Target, thioredoxin from Gammaproteobacteria: MTHVTRSDIPVLVDFWAPWCGPCQTMAPAFVQAASMLEPRVRLAKVNTEDEQQLAAQFGIRSIPTLVLFKNGREVARQSGAMGASEIVRWALSRA

Starting antibody Fv: VH: EVQLVESGGGLVQPGGSLRLSCAASGFTFSDYRMNWVRQAPGKGLEWVANIYRRGSLAYYVDSVRGRFTISRDNAKNSLYLQMNSLRAEDTAVYYCARNKPPRSGKVGIVFAYWGQGTLVTVSS VL: DIQMTQSPSTLSASVGDRVTITCRASQSIYEYLAWYQQKPRKAPKLLIYKASSLQSGVPSRFSGSGSGTEFTLTISSLQPDDFATYYCQQAYSTPFTFGGGTKVEIK

Modelled complex:
């Protein structure tokens, strides 16, 4: 996640896991949101199975959780699955 | 052969503490998420907590959040449940349970292997 | 939280009967459903995962079906070993919740 802290544009991060049902059902919506938001907002995914320490450091208590970063700082987060339009509206309202 | 053996159950007063252990063998312990599931006498099953493979991330049912801590020691193939501020409602047989697959796949969280359980009784 | 409602709570049957147990989720869990068998003073045993996949070592008389919010476990010809309590469990999201159980008793 060092790229999040050094990005010139906002970064939207999806914290997820393969075993998480809502994470799996949201995955297509996140891809669609990326097509609508990039290059204005960069979208990234963090697999919490691979990045357990990082997720713990950000205080991830449920998944999926979307976290928006601007200038390397967290500015918003939202727990729970969202549709593509919801993701786009949420991200742009905070970008 | 996959084996899970719980220990540490017993009688404790309300407000007390107890630490449960689960010894694992017959599989590569560090490859799997682990769970605690409990069953009150004569009642159904309740998932309590799980812990990720490396031990740094865990999830809990709301009724125990802040009171119970799940942990693991991969060098000792052991899973733990530290239970504090115990209540009568925590009286149950506590099972150690392993998820079915270590790999990706849309199976979800299912409990393919279980220990024999250890009884915790919280009573005055 | 996703509530799992299981019916019937108790069922009386004879050896050889076809037994059907129903489980309903309070919201869609897609196919993320498991079934367990539990005998007195024993740990639960996984029978079915992903709604319809048979766990290794489980007799083929057990089958599962359904998706979304409605699921069934069927025992095609009840055997003496099948008298037990059966639980469904949603494997979709935390907290992973179980149905209240169905006790299958000898008639």
């Amino acid at each position: 996640m060092t790229h999040v802290t050094r990005s010139d544009i906002p970064v939207l991060v999806d914290f997820w896991a393969p075993w998480c049902g809502p994470c799996q059902t949201m995955a297509p919506a996140f891809v669609q949101a990326a097509s609508m938001l990039e290059p204005r907002v960069r979208l990234a995914k963090v697999n919490t199975e691979d990045e357990q320490q990082l997720a713990a450091q950000f205080g991830i208590r449920s998944i999926p959780t979307l976290v928006l970063f601007k200038n390397g700082r967290e500015v918003a987060r939202q727990s729970g699955a969202m549709g593509a339009s919801e993701i786009v509206r949420w991200a742009l309202s905070r970008a | 052969e996959v084996q899970l053996v719980e220990s540490g159950g017993g009688l404790v007063q309300p407000g007390g503490s107890l630490r449960l252990s689960c010894a694992a063998s017959g599989f590569t312990f560090s490859d799997y998420r682990m769970n605690w599931v409990r069953q009150a006498p004569g009642k159904g099953l309740e998932w309590v907590a799980n812990i990720y493979r490396r031990g740094s991330l865990a999830y809990y049912v709301d009724s125990v959040r802040g009171r119970f801590t799940i942990s693991r020691d991969n060098a000792k193939n052991s899973l733990y449940l530290q239970m504090n501020s115990l209540r009568a409602e925590d009286t149950a047989v506590y099972y150690c349970a392993r998820n079915k697959p270590p790999r990706s796949g849309k199976v979800g969280i299912v409990f393919a292997y279980w220990g024999q359980g250890t009884l915790v009784t919280v009573s005055s | 939280d996703i509530q799992m409602t299981q019916s019937p709570s108790t069922l009386s049957a004879s050896v050889g009967d076809r037994v059907t147990i129903t489980c309903r989720a309070s919201q869609s869990i897609y196919e993320y459903l498991a079934w367990y068998q539990q005998k007195p003073r024993k740990a639960p045993k996984l029978l079915i995962y992903k709604a319809s996949s048979l766990q290794s070592g489980v007799p083929s008389r057990f089958s599962g079906s359904g998706s979304g919010t409605e699921f069934t476990l069927t025992i095609s010809s009840l055997q003496p070993d099948d008298f037990a309590t059966y639980y469904c469990q949603q494997a979709y999201s935390t907290p992973f919740t179980f149905g209240g159980g169905t006790k299958v008793e000898i008639k």

The site takes in the target's Trp19 loop, the helix from Gly21 to Thr25, the stretch from Thr48 to Ala56, and the loop from Ile60 to Ile63. Antibody residues are labelled VH or VL and numbered sequentially along each chain; unlabelled residues are the target's. Each design is compared with the reference, the best so far. All structures and outcomes here are computed rather than measured, so real binding may differ.

Q: Is VL Tyr32Arg harmful or helpful to the complex?

A: Helpful, the model predicts, and it becomes the reference. The tyrosine in CDR-L1 rests against Gly21. Arginine keeps that contact and adds a hydrogen bond to the Trp19 backbone, a plausible source of the gain. Nearby, VL Thr94 meets Trp19 while VL Tyr30 leaves Thr25.

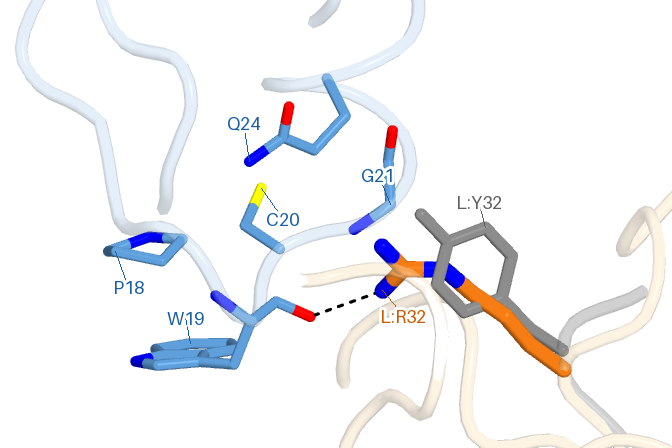
VL Tyr32Arg near Trp19, Gly21 and Gln24, with the old side chain gray, the new one orange and target residues blue. Only one of the repeated predictions is pictured each time, with dashes for its possible hydrogen bonds; the text goes by what most predictions agree on, which may be fewer bonds.

Q: Would VH Pro102Trp, VL Tyr92Leu and VL Phe96Met be worth keeping?

A: No, predicted binding declines sharply. The model cannot place this design reliably, so its contacts are unknown. In the reference, VH Pro102 has no steady contact, but CDR-L3 uses VL Tyr92 against Gly21, Pro22 and Thr25, and VL Phe96 against Trp19. Losing both rings may be costly, though no single mutation can be blamed.

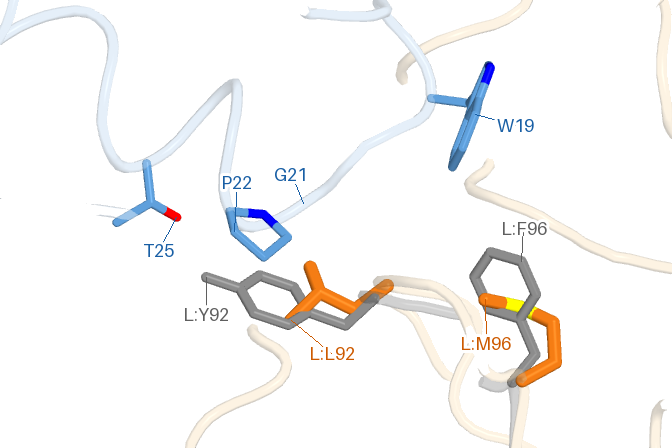
VL Tyr92Leu and VL Phe96Met laid onto the reference pose, with Trp19, Gly21, Pro22 and Thr25.

Q: Do VH Arg33Tyr and VL Thr94Leu sacrifice binding strength?

A: No, modelled strength improves, and both join the reference. In CDR-H1, VH Tyr33 gives up arginine's salt bridge to Glu49, but lies against both Trp19 and Glu49 and hydrogen-bonds to each. VL Leu94 keeps threonine's contact with Trp19, offering the indole a greasier neighbour. Either mutation could be responsible.

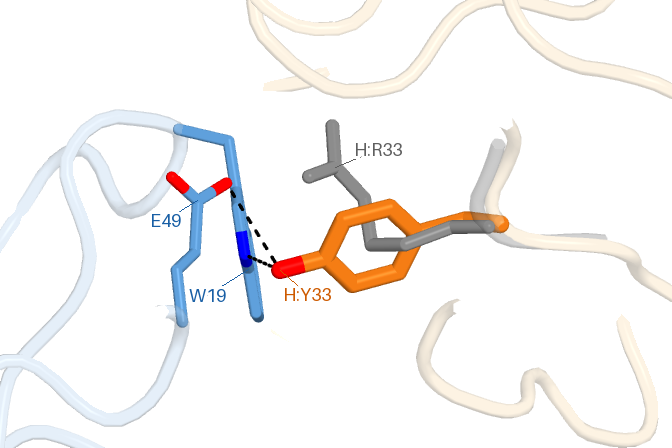
VH Arg33Tyr with Trp19 and Glu49.

Q: Which binds more strongly, VH Tyr52Lys or the reference?

A: The reference, by a wide predicted margin. This CDR-H2 tyrosine touches Trp19, Thr48, Glu49 and Gln52, and hydrogen-bonds to Thr48. Lysine forms a salt bridge with Glu49 but loses Thr48. The hydrogen bonds from VH Tyr33 to Trp19 and from VH Arg54 to the Asp50 backbone also go. An added charge seems a poor substitute for a well-seated ring.

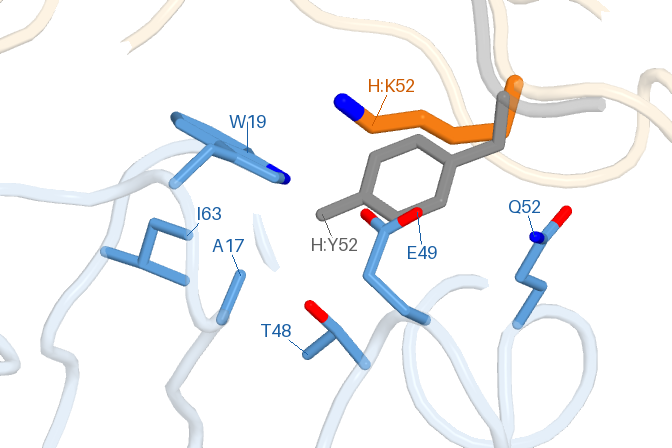
VH Tyr52Lys among Trp19, Thr48, Glu49 and Gln52.

Q: Plainly, do VH Tyr52Trp, VH Arg53Gly and VH Gly105Ser help or harm?

A: They harm predicted binding. VH Trp52 hydrogen-bonds to the Glu49 backbone and still touches Gln52, but loses tyrosine's hold on Trp19 and Thr48. VH Leu57 also leaves Ala56. The other mutated positions only graze the target before and after, so a misfit of the larger ring is the likeliest explanation, though it is not tested alone.

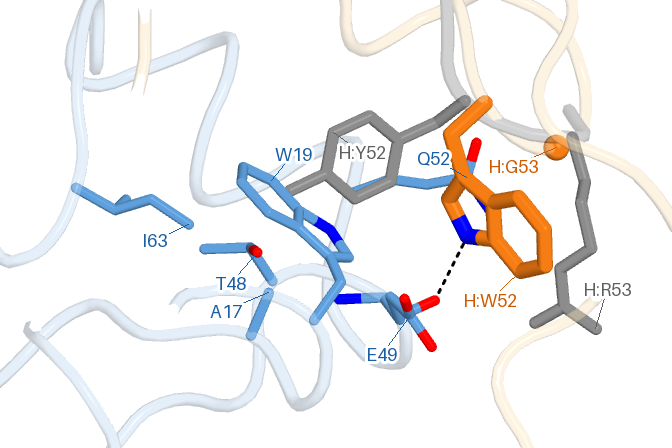
VH Tyr52Trp and VH Arg53Gly with Trp19, Thr48, Glu49 and Gln52.

Q: Are VH Arg54Gly, VH Pro101Arg and VH Ile109Leu favourable changes?

A: Yes, the prediction is favourable, and all three enter the reference. VH Gly54 loses arginine's hydrogen bond to the Asp50 backbone but keeps its own backbone bond to Gln52. In CDR-H3, VH Leu109 touches Trp19 as isoleucine does, and position 101 still makes no steady contact. The striking change is in the unmutated VH Arg103, which now lies along Glu49 and forms salt bridges with Glu49 and Asp50. Perhaps removing the proline lets the loop shift, but the credit belongs to the set.

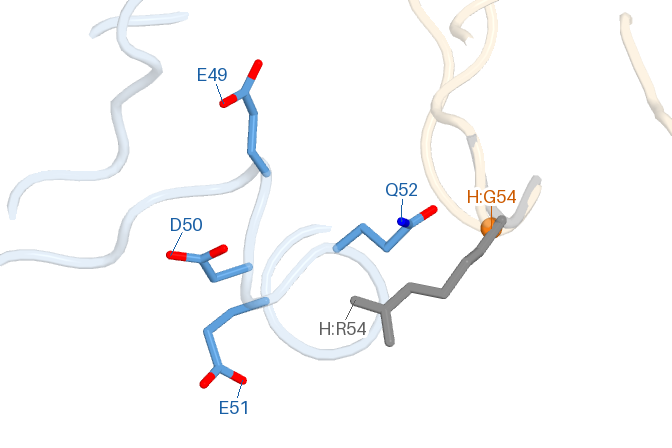
VH Arg54Gly beside Glu49, Asp50, Glu51 and Gln52.

Q: Is VH Ser104Val harmful or helpful?

A: Very harmful in the model. This CDR-H3 serine only brushes Trp19, whereas valine sits firmly against it. That looks like a gain, so the contacts do not explain the result.

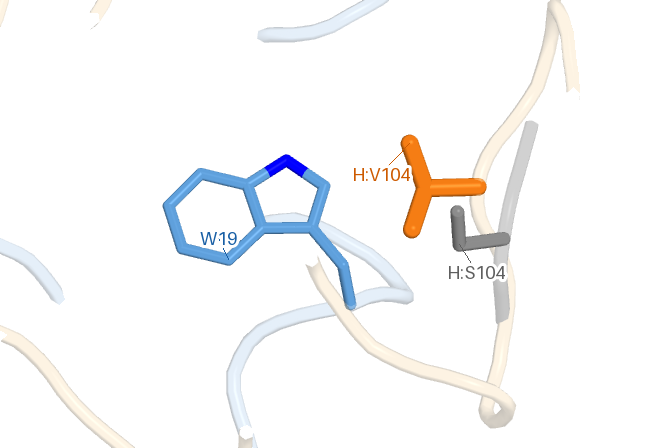
VH Ser104Val next to Trp19.

Q: Would VH Tyr52Phe, VH Arg53Lys and VL Ser93Gln be worth adopting?

A: No, expected binding falls steeply. VH Phe52 keeps the ring contacts but lacks the hydroxyl to bond with Thr48. VH Lys53 gains a salt bridge to Glu49, and VL Gln93 touches Pro22 as serine does. VH Ser104 picks up Trp19 and Glu49, while VH Leu57 loses Thr48 and VH Tyr59 loses Ile63. The missing hydroxyl is a suspect, since every replacement of VH Tyr52 loses that bond, but the other mutations may contribute.

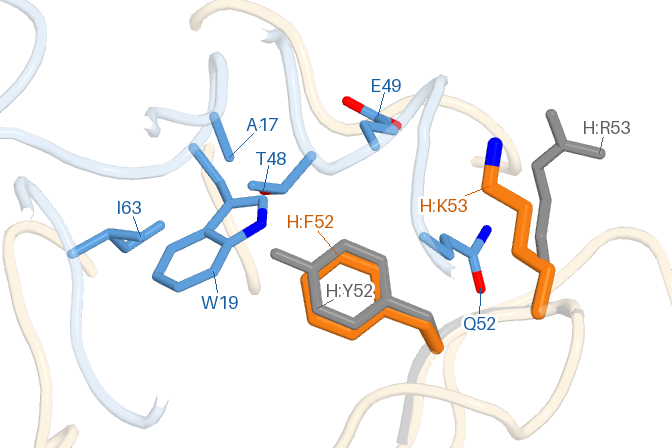
VH Tyr52Phe and VH Arg53Lys with Trp19, Thr48, Glu49 and Gln52.

Q: Do VH Leu109Ile and VL Tyr92Trp cost any binding strength?

A: No, predicted strength is about the same, and the reference stays. VH Ile109 still touches Trp19, although VH Tyr33 no longer lies against it. VL Trp92 keeps the backbone hydrogen bond with Gly21 and covers Gly21, Pro22 and Thr25, without tyrosine's hydrogen bond to Thr25. A broad ring may matter more here than the hydroxyl.

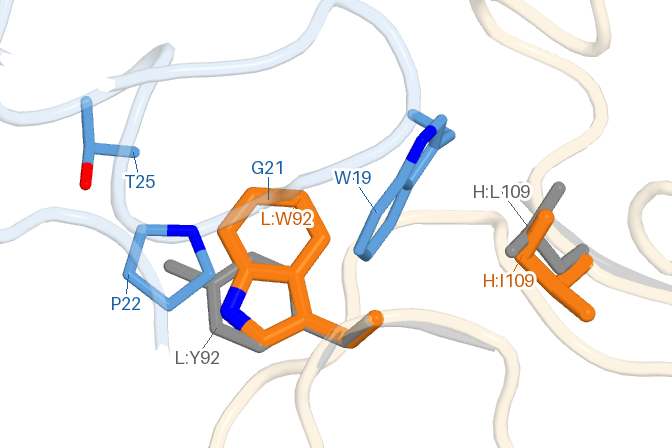
VL Tyr92Trp and VH Leu109Ile with Trp19, Gly21, Pro22 and Thr25.

Q: How does VH Tyr33Leu rank against the reference?

A: The reference is predicted to bind more strongly. Leucine hardly reaches Trp19 and cannot reproduce tyrosine's hydrogen bonds to Trp19 and Glu49. A new bond from VH Arg53 to the Glu49 backbone does not make up the difference. This position appears to need reach and a polar tip.

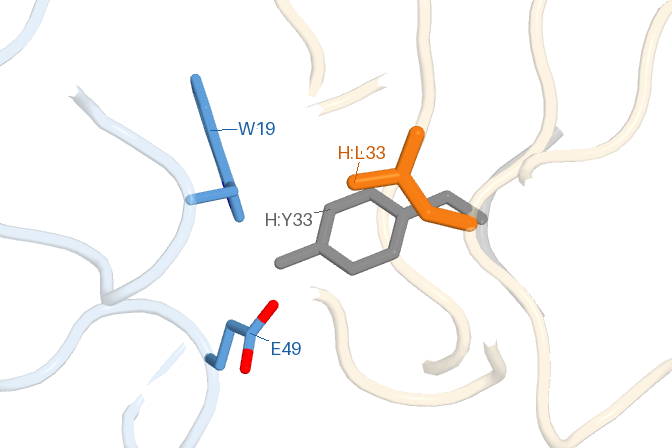
VH Tyr33Leu with Trp19 and Glu49.

Q: Do VH Tyr59Phe and VH Ser104Trp help or harm?

A: Neither, according to the model, so the reference is unchanged. In CDR-H2, VH Phe59 keeps tyrosine's contacts with Trp19 and Arg61 through Ile63 and adds Ile60, suggesting the hydroxyl is dispensable. VH Trp104 only skims Trp19, like serine, so bulk alone is unlikely to explain valine's poor showing there. VH Arg103 stops lying along Glu49 but keeps its salt bridges.

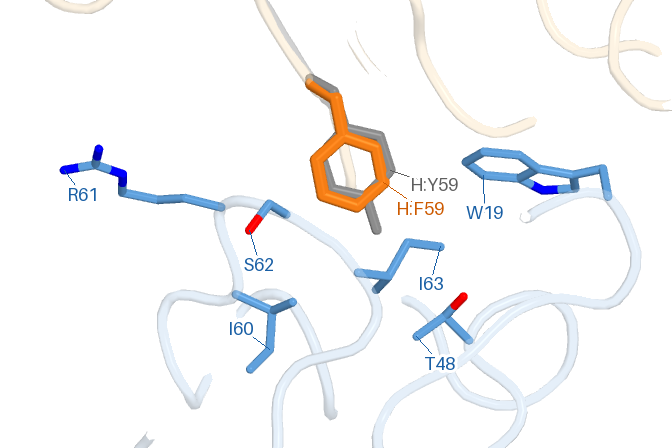
VH Tyr59Phe with Trp19, Thr48 and Ile60 through Ile63.

Q: Is combining VH Gly55Val with VH Gly108Ala favourable?

A: No, the prediction is strongly unfavourable. In CDR-H2, valine loses the backbone hydrogen bond from VH Gly55 to Gln52. In CDR-H3, alanine loses glycine's faint touch on Trp19. VH Ser104 gains contacts, but VH Leu57 leaves Gln52 and VH Arg103 loses its salt bridge to Glu49. Glycine allows backbone shapes that other residues resist, so either loop may be distorted.

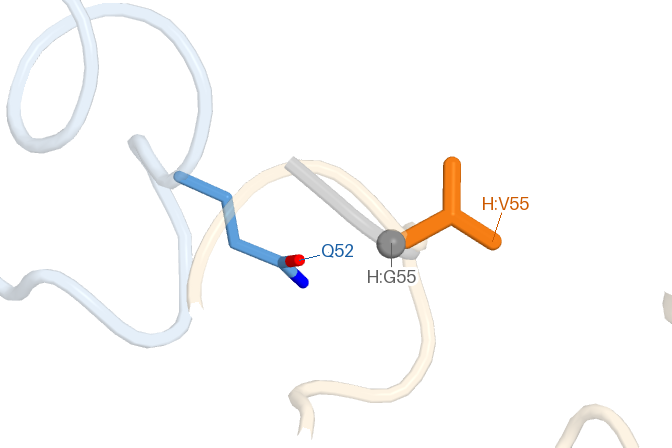
VH Gly55Val beside Gln52.

Q: Is VL Ala91Tyr helpful or harmful?

A: Harmful to computed binding. Both side chains at this CDR-L3 position make only glancing contact with Trp19. Elsewhere, VH Ser104 gains hydrogen bonds to Trp19 and Glu49, while VH Tyr59 loses Ile63 and VH Arg103 fits less closely against Glu49. The ring may disturb neighbouring loops, but the contacts give no clear cause.

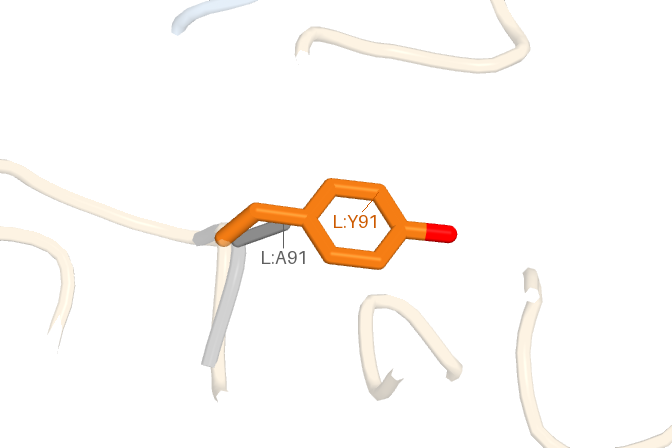
VL Ala91Tyr, with no target residue close enough to be drawn.

Q: Are VL Tyr92Leu and VL Ser93Asn worth keeping?

A: No, modelled binding drops a long way. VL Leu92 holds on to Gly21, backbone bond included, but loses Pro22 and Thr25. VL Asn93 touches Pro22 just as serine does. VH Tyr52 and VH Ser104 gain hydrogen bonds to Trp19, while VH Tyr59 loses Ser62 and Ile63. Given that tryptophan is tolerated at VL position 92, the lost ring is the likelier cause, though leucine is never tried alone.

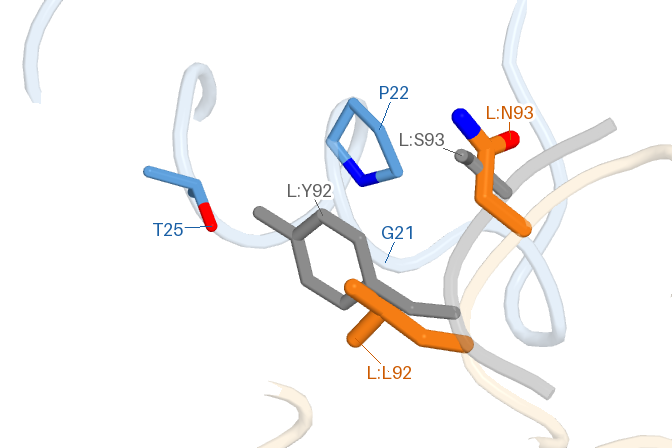
VL Tyr92Leu and VL Ser93Asn with Gly21, Pro22 and Thr25.

Q: Does VH Gly55Thr sacrifice binding strength?

A: Yes, a great deal in the prediction. Glycine bonds to Gln52 through its backbone, whereas with threonine the model finds no trustworthy placement, so new contacts cannot be read. This mutation stands alone, and like valine it branches close to the backbone. The loop probably needs glycine's small size or conformational freedom.

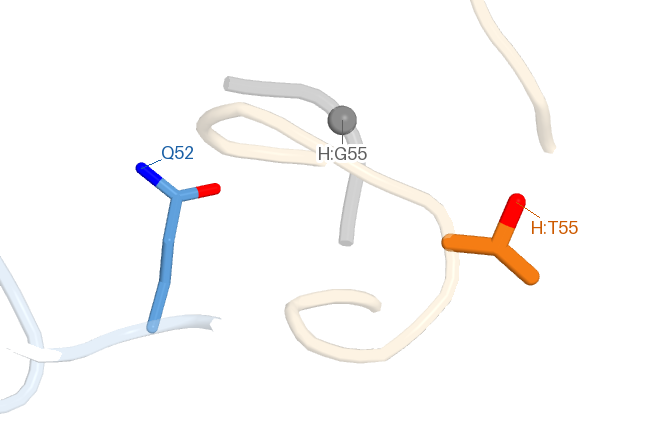
VH Gly55Thr laid onto the reference pose, beside Gln52.

The best design overall carries VH Arg33Tyr, VH Arg54Gly, VH Pro101Arg, VH Ile109Leu, VL Tyr32Arg and VL Thr94Leu. It is predicted to bind far better than the start, with a confidently modelled interface.

Final sequence: VH: EVQLVESGGGLVQPGGSLRLSCAASGFTFSDYYMNWVRQAPGKGLEWVANIYRGGSLAYYVDSVRGRFTISRDNAKNSLYLQMNSLRAEDTAVYYCARNKRPRSGKVGLVFAYWGQGTLVTVSS VL: DIQMTQSPSTLSASVGDRVTITCRASQSIYERLAWYQQKPRKAPKLLIYKASSLQSGVPSRFSGSGSGTEFTLTISSLQPDDFATYYCQQAYSLPFTFGGGTKVEIK

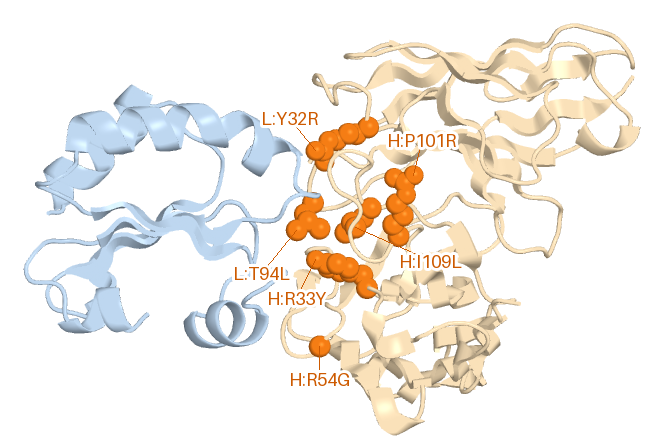
The final complex, with the target pale blue, the binder pale orange and side chains that differ from the start as orange spheres.

For this target, the predictions favor surrounding Trp19 with aromatic and aliphatic side chains: VH Tyr33, VH Tyr52, VH Tyr59, VH Leu109, VL Leu94 and VL Phe96, with VL Arg32 bonding to its backbone. Tyrosine suits VH positions 33 and 52, where the hydroxyls have partners, while phenylalanine appears adequate at VH position 59. The surface from Gly21 to Thr25 seems to want a large aromatic at VL position 92. Glu49 and Asp50 pair with VH Arg103, and Gln52 is held by VH Gly54, VH Gly55, VH Ser56 and VH Leu57.

The predictions argue against replacing VH Tyr52, even to gain a salt bridge, and against leucine at VH position 33 or VL position 92. They also disfavor branched side chains in place of VH Gly55, valine at VH position 104 and tyrosine at VL position 91.